Designing a nanobody against an Hpt domain

The target is an Hpt domain-containing protein from Rhodocyclales: MPREPAPAPIESAVHFDPAALRHDLFDSTTALFNVLHTVHPWLADIRGQLRGAVDAGDTASIATICHKLRGGLAQLRASAAVDLVRQLEAACKADLNATLASDNSELLELEAELEALSAELAQFLALR

The starting nanobody, numbered sequentially along its chain, is: QVQLVESGGGSVQPGGSLRLSCVVSGYTDGVFAMGWFRQVPGKGLEWVSGILRSDSSTYYADSVKGRFTISQDNAKNTVYLQMNSLKPEDTAMYYCAASAIDYETDEPYSYWGKGTQVTVSS

The two are predicted to dock like this:
Amino acid sequence: MPREPAPAPIESAVHFDPAALRHDLFDSTTALFNVLHTVHPWLADIRGQLRGAVDAGDTASIATICHKLRGGLAQLRASAAVDLVRQLEAACKADLNATLASDNSELLELEAELEALSAELAQFLALR
Amino acid sequence: QVQLVESGGGSVQPGGSLRLSCVVSGYTDGVFAMGWFRQVPGKGLEWVSGILRSDSSTYYADSVKGRFTISQDNAKNTVYLQMNSLKPEDTAMYYCAASAIDYETDEPYSYWGKGTQVTVSS
């Protein structure tokens, strides 16, 4: 099978799986980087939306944002982030009228993982 | 679940054209990429072309750039491969493929069609 040679550091990401994503994109390195260039600003935007919904006490919006996060995170094979966002989504859906504390430990853990993922995406994209 | 059915294969002379179609049924929100592969008997699969659902961007193997065009028609749930300036080395079984996420389990997986034969010979 003809395939593009993979850059060496693609196989070593910690917070997502670029080799598996490239495989899902039919071994195209060009498609991989196009997807990552789209995902990086999307992740920055949706992280801001999450913090905004938390600050507004809008638990229904938090649940909706978590649901959107799951799709993009699953595509990246960002399994740690997927697990965290599923937990937070379920907690919010259990009582949409309850206010999630801005220092809730599950929220802070998710936000830290998303920040680390975003930083890793930036480092990865800088190699190209 | 997604099912993929290819059509449009056949025999043509060098320099001829064919258009392959891939009809997608059961198609849902989980599919994020579709593509075409080809296989000569006794050889591995060769990726030919791909299209991303998010922005409709298209990608091609070097061996087909400028000759093949992938496109989609969402109203008909169909992906196309327009093949122009065909060469004998394009002779292969052509497969449509889709990459998808199952949003209930957050698991990625692939779907494949059964293939359609393209033969280019004098």

All structures and effects described here come from computation, and none was tested by experiment.

What happens with Ser99Arg in the binder's CDR3, where serine rests against the target's Asp24 and hydrogen-bonds to its backbone? Predicted affinity falls, and the starting design remains the current lead. Arginine forms a salt bridge with Asp24 and reaches the target's Phe26, but it loses the backbone bond and brings its positive charge near the target's Arg77. Those costs may outweigh the gains in this setting.

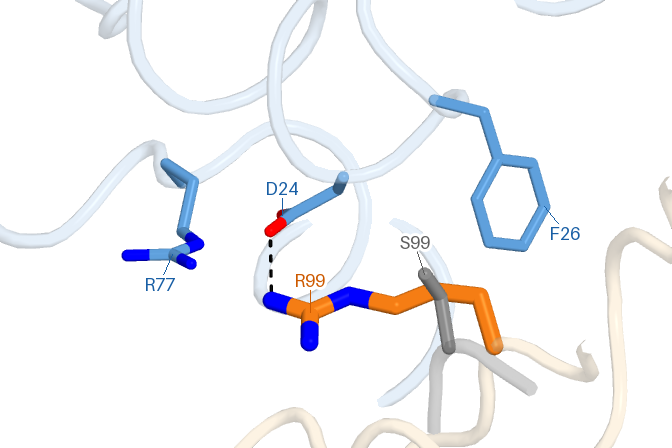
Ser99Arg beside the target's Asp24, Phe26 and Arg77, with the old side chain in gray, the new one in orange and target residues in blue. In every panel, a dashed line is a polar contact in that particular model; the text follows the consensus of the predictions, so the two can differ.

What does Glu104Asp do, shortening a CDR3 side chain that only grazes the target's Arg70 and Arg86? The predicted effect is positive, and this mutant becomes the current lead. Aspartate hardly touches those arginines either, but the binder's Asp106, already salt-bridged to both, now also lies against Arg70. The benefit may be indirect, through the way the loop settles.

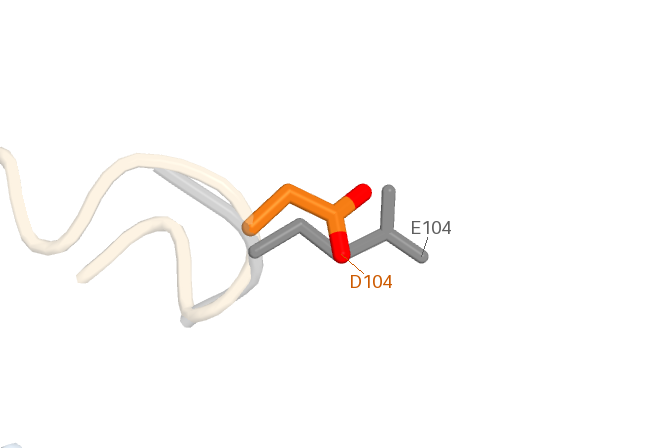
Glu104Asp, with no target residue close enough to be drawn.

How does Tyr59Trp fare in CDR2, where tyrosine lies against Thr30 and Ala31 on a target helix and hydrogen-bonds to its Asn34? Predicted affinity falls sharply, so tyrosine stays. The mutant cannot be placed reliably on the target. Tryptophan is bulkier and lacks the hydroxyl, so it plausibly spoils both the fit and the hydrogen bond.

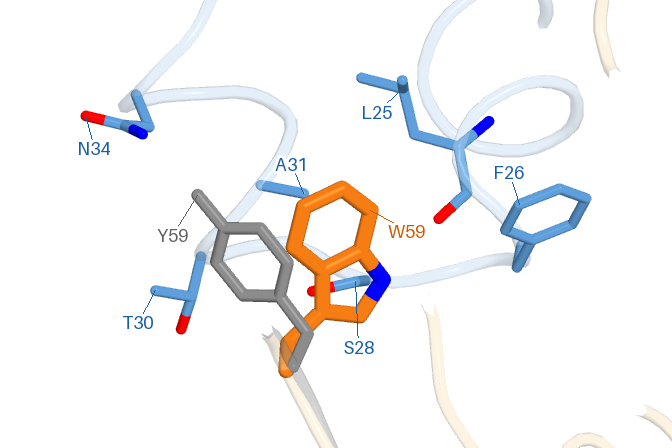
Tyr59Trp laid onto the current lead's pose, near the target's Thr30, Ala31 and Asn34.

What if Ser99Arg is paired with Glu107Tyr, also in CDR3? The serine bonds to the backbone of the target's Asp24, while the glutamate has no lasting target contact. The predicted effect is strongly negative, and neither change is kept. Arginine again trades the backbone bond for a salt bridge and sits near the target's Arg77, while tyrosine finds no steady partner. The binder shifts, and its Phe32, Leu52 and Asp106 lose packing against the target's Leu25, Val35 and Arg70, respectively. This mutant alone cannot apportion the blame.

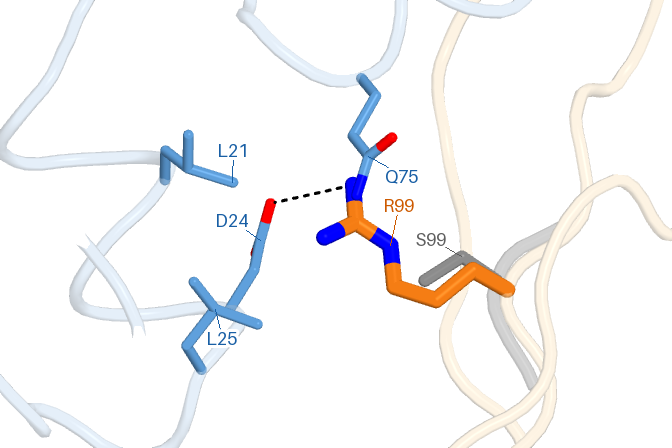
Ser99Arg near the target's Leu21, Asp24, Leu25 and Gln75, with the old binder laid onto the new pose.

How does Ser99Arg do alone on the current lead, which carries Asp104 and still has the serine bonded to the target's Asp24? Predicted affinity drops steeply, and the change is dropped. No dependable binding position emerges, so there are no contacts to interpret. The surrounding sequence apparently does not accommodate the long, charged side chain.

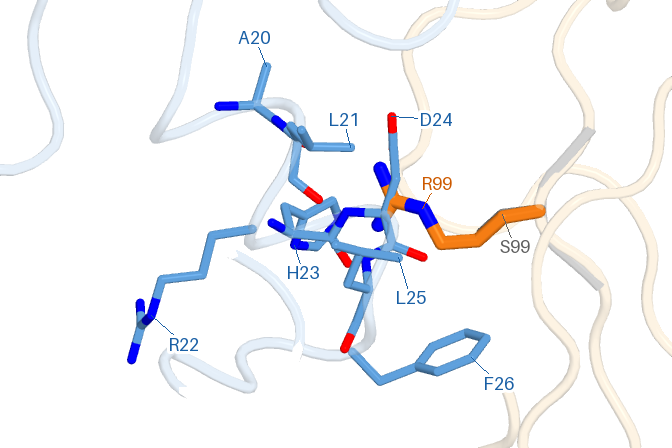
Ser99Arg laid onto the current lead's pose, near the target's His23, Asp24, Leu25 and Phe26.

What follows from Ala33Leu in CDR1, where alanine touches Phe26 in a target loop? The predicted effect is large and negative, so alanine is retained. The model finds no convincing arrangement for the complex. The binder's Ala33, Phe37 and Trp47 all meet Phe26, and leucine probably takes up room that this ring needs.

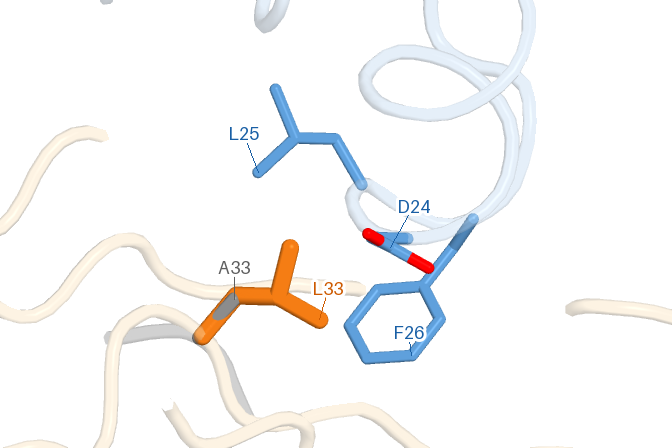
Ala33Leu laid onto the current lead's pose, beside the target's Asp24, Leu25 and Phe26.

What about Glu107Tyr by itself, replacing a glutamate that makes no consistent contact with the target? Predicted affinity falls a long way, and the current lead stands. Tyrosine makes no consistent contact either, and the neighboring Asp106 stops packing against the target's Arg86. A disturbance of CDR3 is possible, but the contacts do little to explain so large a loss.

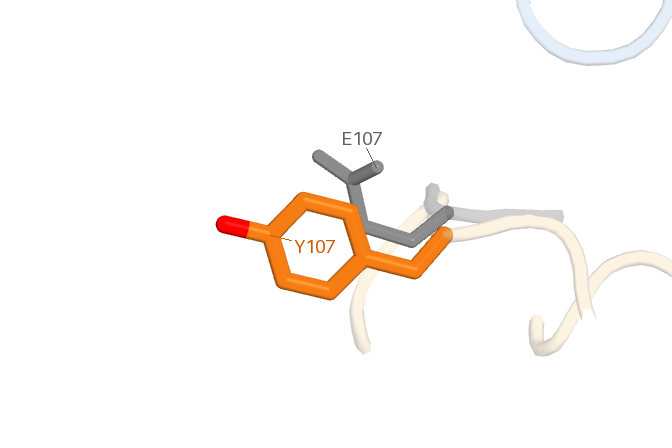
Glu107Tyr, with no target residue near enough to be shown.

What is the effect of Tyr109Lys, at another CDR3 position with no steady hold on the target? Predicted affinity rises, and the mutant takes over as the current lead, carrying both Asp104 and Lys109. Lysine also has no regular partner. However, the binder's Pro108 gains contact with the target's Ala74, while Asp106 gives up its packing on Arg70. A small rearrangement of the loop may be responsible, though the contacts do not settle it.

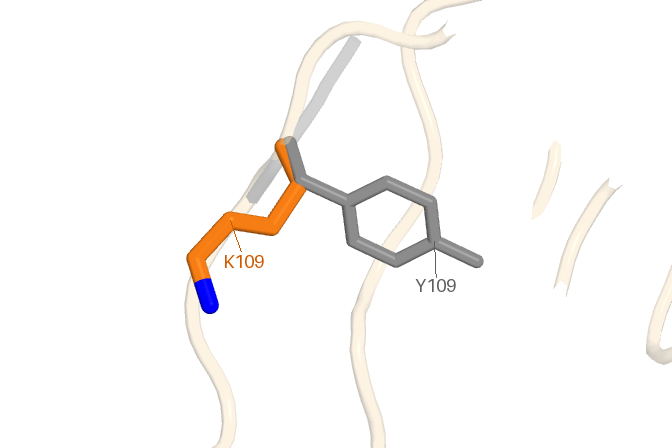
Tyr109Lys, with no target residue within drawing distance.

What comes of Ile101Leu in CDR3, where isoleucine sits against Ala74 and Gln75 on a target helix? The predicted effect is negative, and isoleucine stays. Leucine keeps those contacts and also reaches the target's Gly71, so touching more residues is no guarantee of improvement. The two side chains are the same size, which suggests that isoleucine's branching close to the backbone suits this surface better.

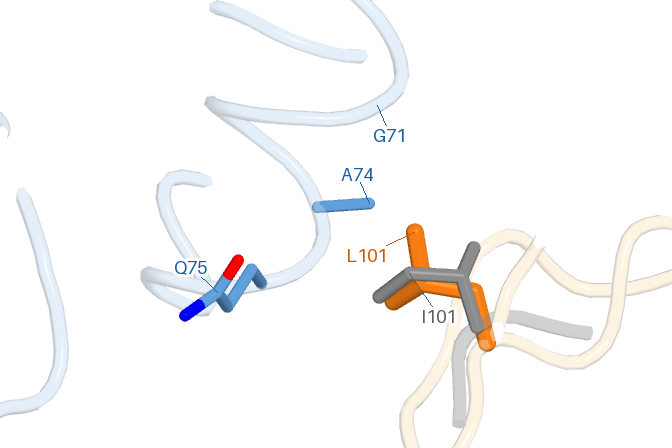
Ile101Leu against the target's Gly71, Ala74 and Gln75.

How do Phe32Thr in CDR1 and Ala97Leu in CDR3 behave together? The phenylalanine covers the target's Asp24, Leu25 and Gln75, and the alanine just brushes its Phe26. Predicted affinity falls heavily, and both changes are discarded. The mutant has no trustworthy docked structure. Threonine may leave a gap where the ring was, and leucine may crowd Phe26, but their effects cannot be separated.

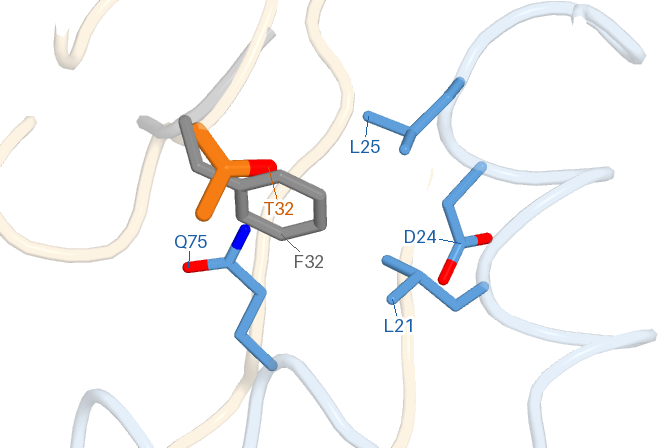
Phe32Thr laid onto the current lead's pose, near the target's Leu21, Asp24, Leu25 and Gln75.

What does Ile101Phe do to the spot where isoleucine meets the target's Ala74 and Gln75? The predicted effect is strongly negative, leaving the current lead in place. Phenylalanine touches Ala74 but not Gln75. The binder's Pro108 loses Ala74, although its Tyr103 gains contact with the target's Gly71. Taken with the leucine mutant, this suggests that shape matters here more than hydrophobicity alone.

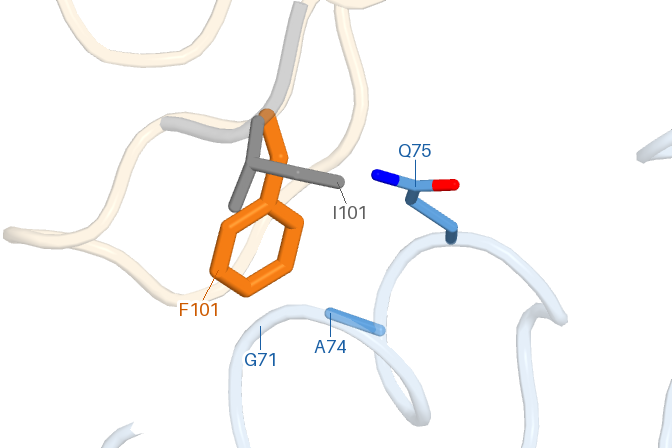
Ile101Phe beside the target's Gly71, Ala74 and Gln75.

What happens when Phe32Tyr adds a hydroxyl to the ring lying on the target's Asp24, Leu25 and Gln75? Predicted affinity declines sharply, so phenylalanine is kept. Tyrosine holds on to Leu25 and Gln75 but loses Asp24. The binder's Ser99 also stops packing on Asp24 and its Pro108 leaves Ala74, while its Trp47 picks up the target's Ser28. The site seems closely fitted to phenylalanine, with little allowance for an extra polar group.

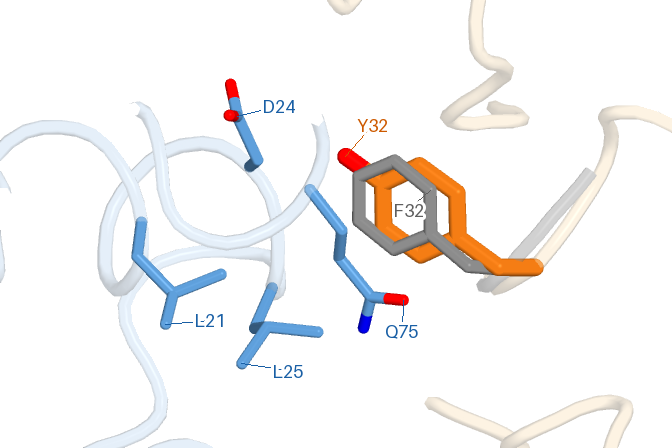
Phe32Tyr among the target's Leu21, Asp24, Leu25 and Gln75.

What results from combining Leu52Ile in CDR2 with Ser99Arg? The leucine rests on the target's Ala31 and Val35, and the serine bonds to the backbone of its Asp24. The predicted effect is positive, and both changes join Asp104 and Lys109 in the current lead. Isoleucine leaves the helix contacts for the target's Leu25 and Phe26. Arginine now preserves the backbone bond and lies against Asp24 and Phe26, without the earlier close approach to Arg77. The binder's Tyr103 also gains contact with the target's Gly71.

Closer packing around Phe26 is a plausible reason. Neither change can take sole credit, since Leu52Ile is not tried alone and Lys109 was absent from the earlier arginine mutants.

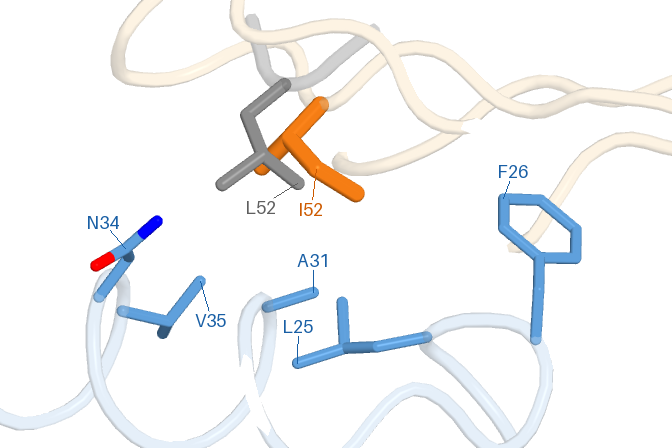
Leu52Ile with the target's Leu25, Phe26, Ala31, Asn34 and Val35.

How does Asp106Tyr turn out in CDR3, where aspartate forms salt bridges with the target's Arg70 and Arg86 and touches its Val82? Predicted affinity falls, and aspartate remains. Tyrosine lies against the same residues and hydrogen-bonds to Arg70, but it cannot form salt bridges. The binder's Tyr103 also loses its backbone hydrogen bond to Arg70 and its contact with Gly71. This positively charged patch appears to prefer a compact acidic partner.

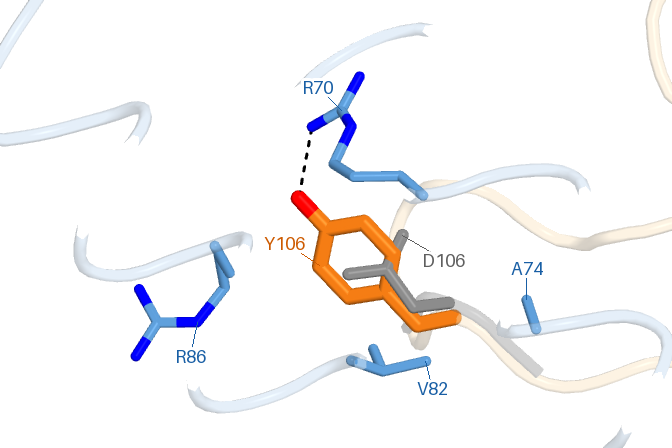
Asp106Tyr near the target's Arg70, Ala74, Val82 and Arg86.

What does Arg99Gly do, removing the side chain from a residue that bonds to the target's Asp24 backbone and lies against Asp24 and Phe26? The predicted effect is large and negative, so arginine stays. Glycine has no lasting target contact, and the binder's Phe32 and Ala33 lose the target's Leu25 and Phe26, respectively. Arginine evidently helps support this region in the current lead, and glycine may also make CDR3 more flexible.

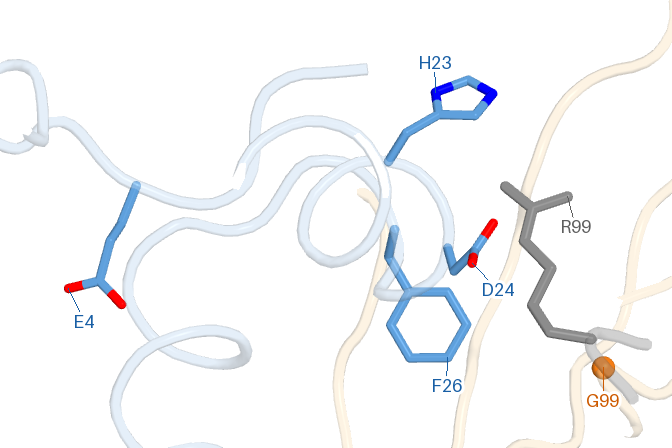
Arg99Gly near the target's His23, Asp24 and Phe26.

What about Val31Ile in CDR1 together with Glu107Tyr, when neither old residue steadily touches the target? Predicted affinity is essentially unchanged, and the current lead is retained. Isoleucine finds no regular partner, while tyrosine now lies against the target's Arg77 and hydrogen-bonds to it. That contact brings no net gain, yet the steep loss seen earlier with Glu107Tyr does not recur. Either Val31Ile or the changes adopted since then could account for the difference.

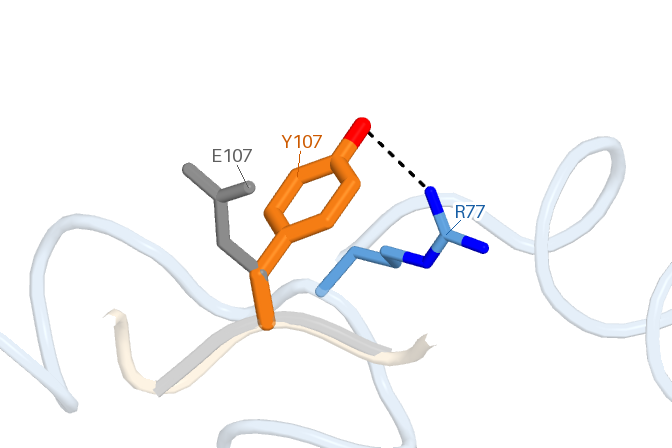
Glu107Tyr beside the target's Arg77.

What is the result of Gly50Ile in CDR2 with Thr105Ser in CDR3? The glycine is at the edge of contact with the target's Phe26, and the threonine only skims its Arg86. Predicted affinity drops greatly, and neither change is adopted. No credible bound arrangement is found. Isoleucine crowding Phe26 would fit the other results with larger residues there, but a contribution from serine cannot be excluded.

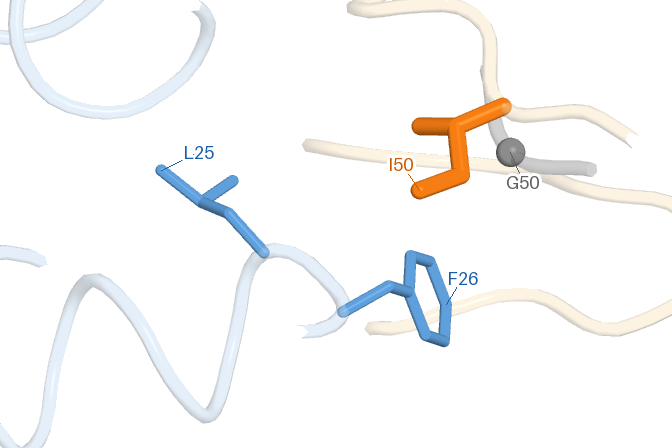
Gly50Ile laid onto the current lead's pose, beside the target's Leu25 and Phe26.

The best design overall carries Leu52Ile, Ser99Arg, Glu104Asp and Tyr109Lys. Its predicted affinity is far above that of the start, and its interface is modelled with confidence.

Its sequence is: QVQLVESGGGSVQPGGSLRLSCVVSGYTDGVFAMGWFRQVPGKGLEWVSGIIRSDSSTYYADSVKGRFTISQDNAKNTVYLQMNSLKPEDTAMYYCAARAIDYDTDEPKSYWGKGTQVTVSS

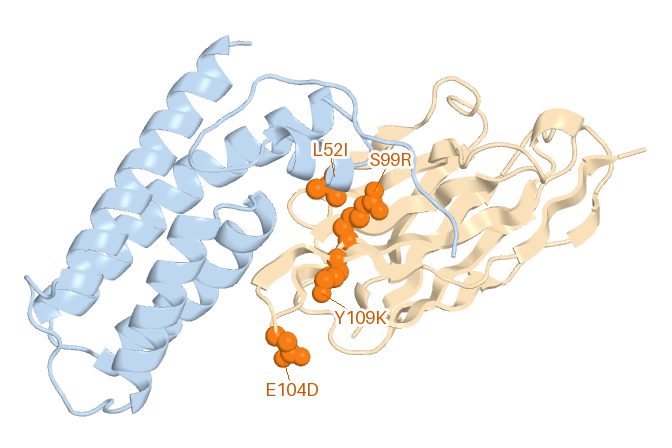
The final complex, with the target in pale blue, the binder in pale orange and the side chains that differ from the start as orange spheres.

The predictions favor a binder that closely surrounds the target's Phe26, using Ala33, Phe37, Trp47, Ile52 and Arg99, with small residues left at binder positions 33, 50 and 97. Position 99 does best when it keeps the hydrogen bond to the target's Asp24 backbone, and arginine is favored there only in the design that also has Ile52 and Lys109.

Elsewhere, the predictions favor phenylalanine at binder position 32 over the target's Asp24, Leu25 and Gln75, tyrosine at 59 to bond with Asn34, and isoleucine at 101 against Ala74 and Gln75. The target's Arg70 and Arg86 are best met by aspartate at binder position 106, supported by the backbone bond from Tyr103 to Arg70, while the binder's Pro108 covers Ala74 and Arg77. Asp104 and Lys109 in the binder seem to help indirectly.

The things to avoid, by these predictions, are bulk at the small positions around the target's Phe26, larger or differently shaped side chains at binder positions 32, 59 and 101, glycine at 99, loss of the negative charge at 106, and positive charge placed close to the target's Arg77.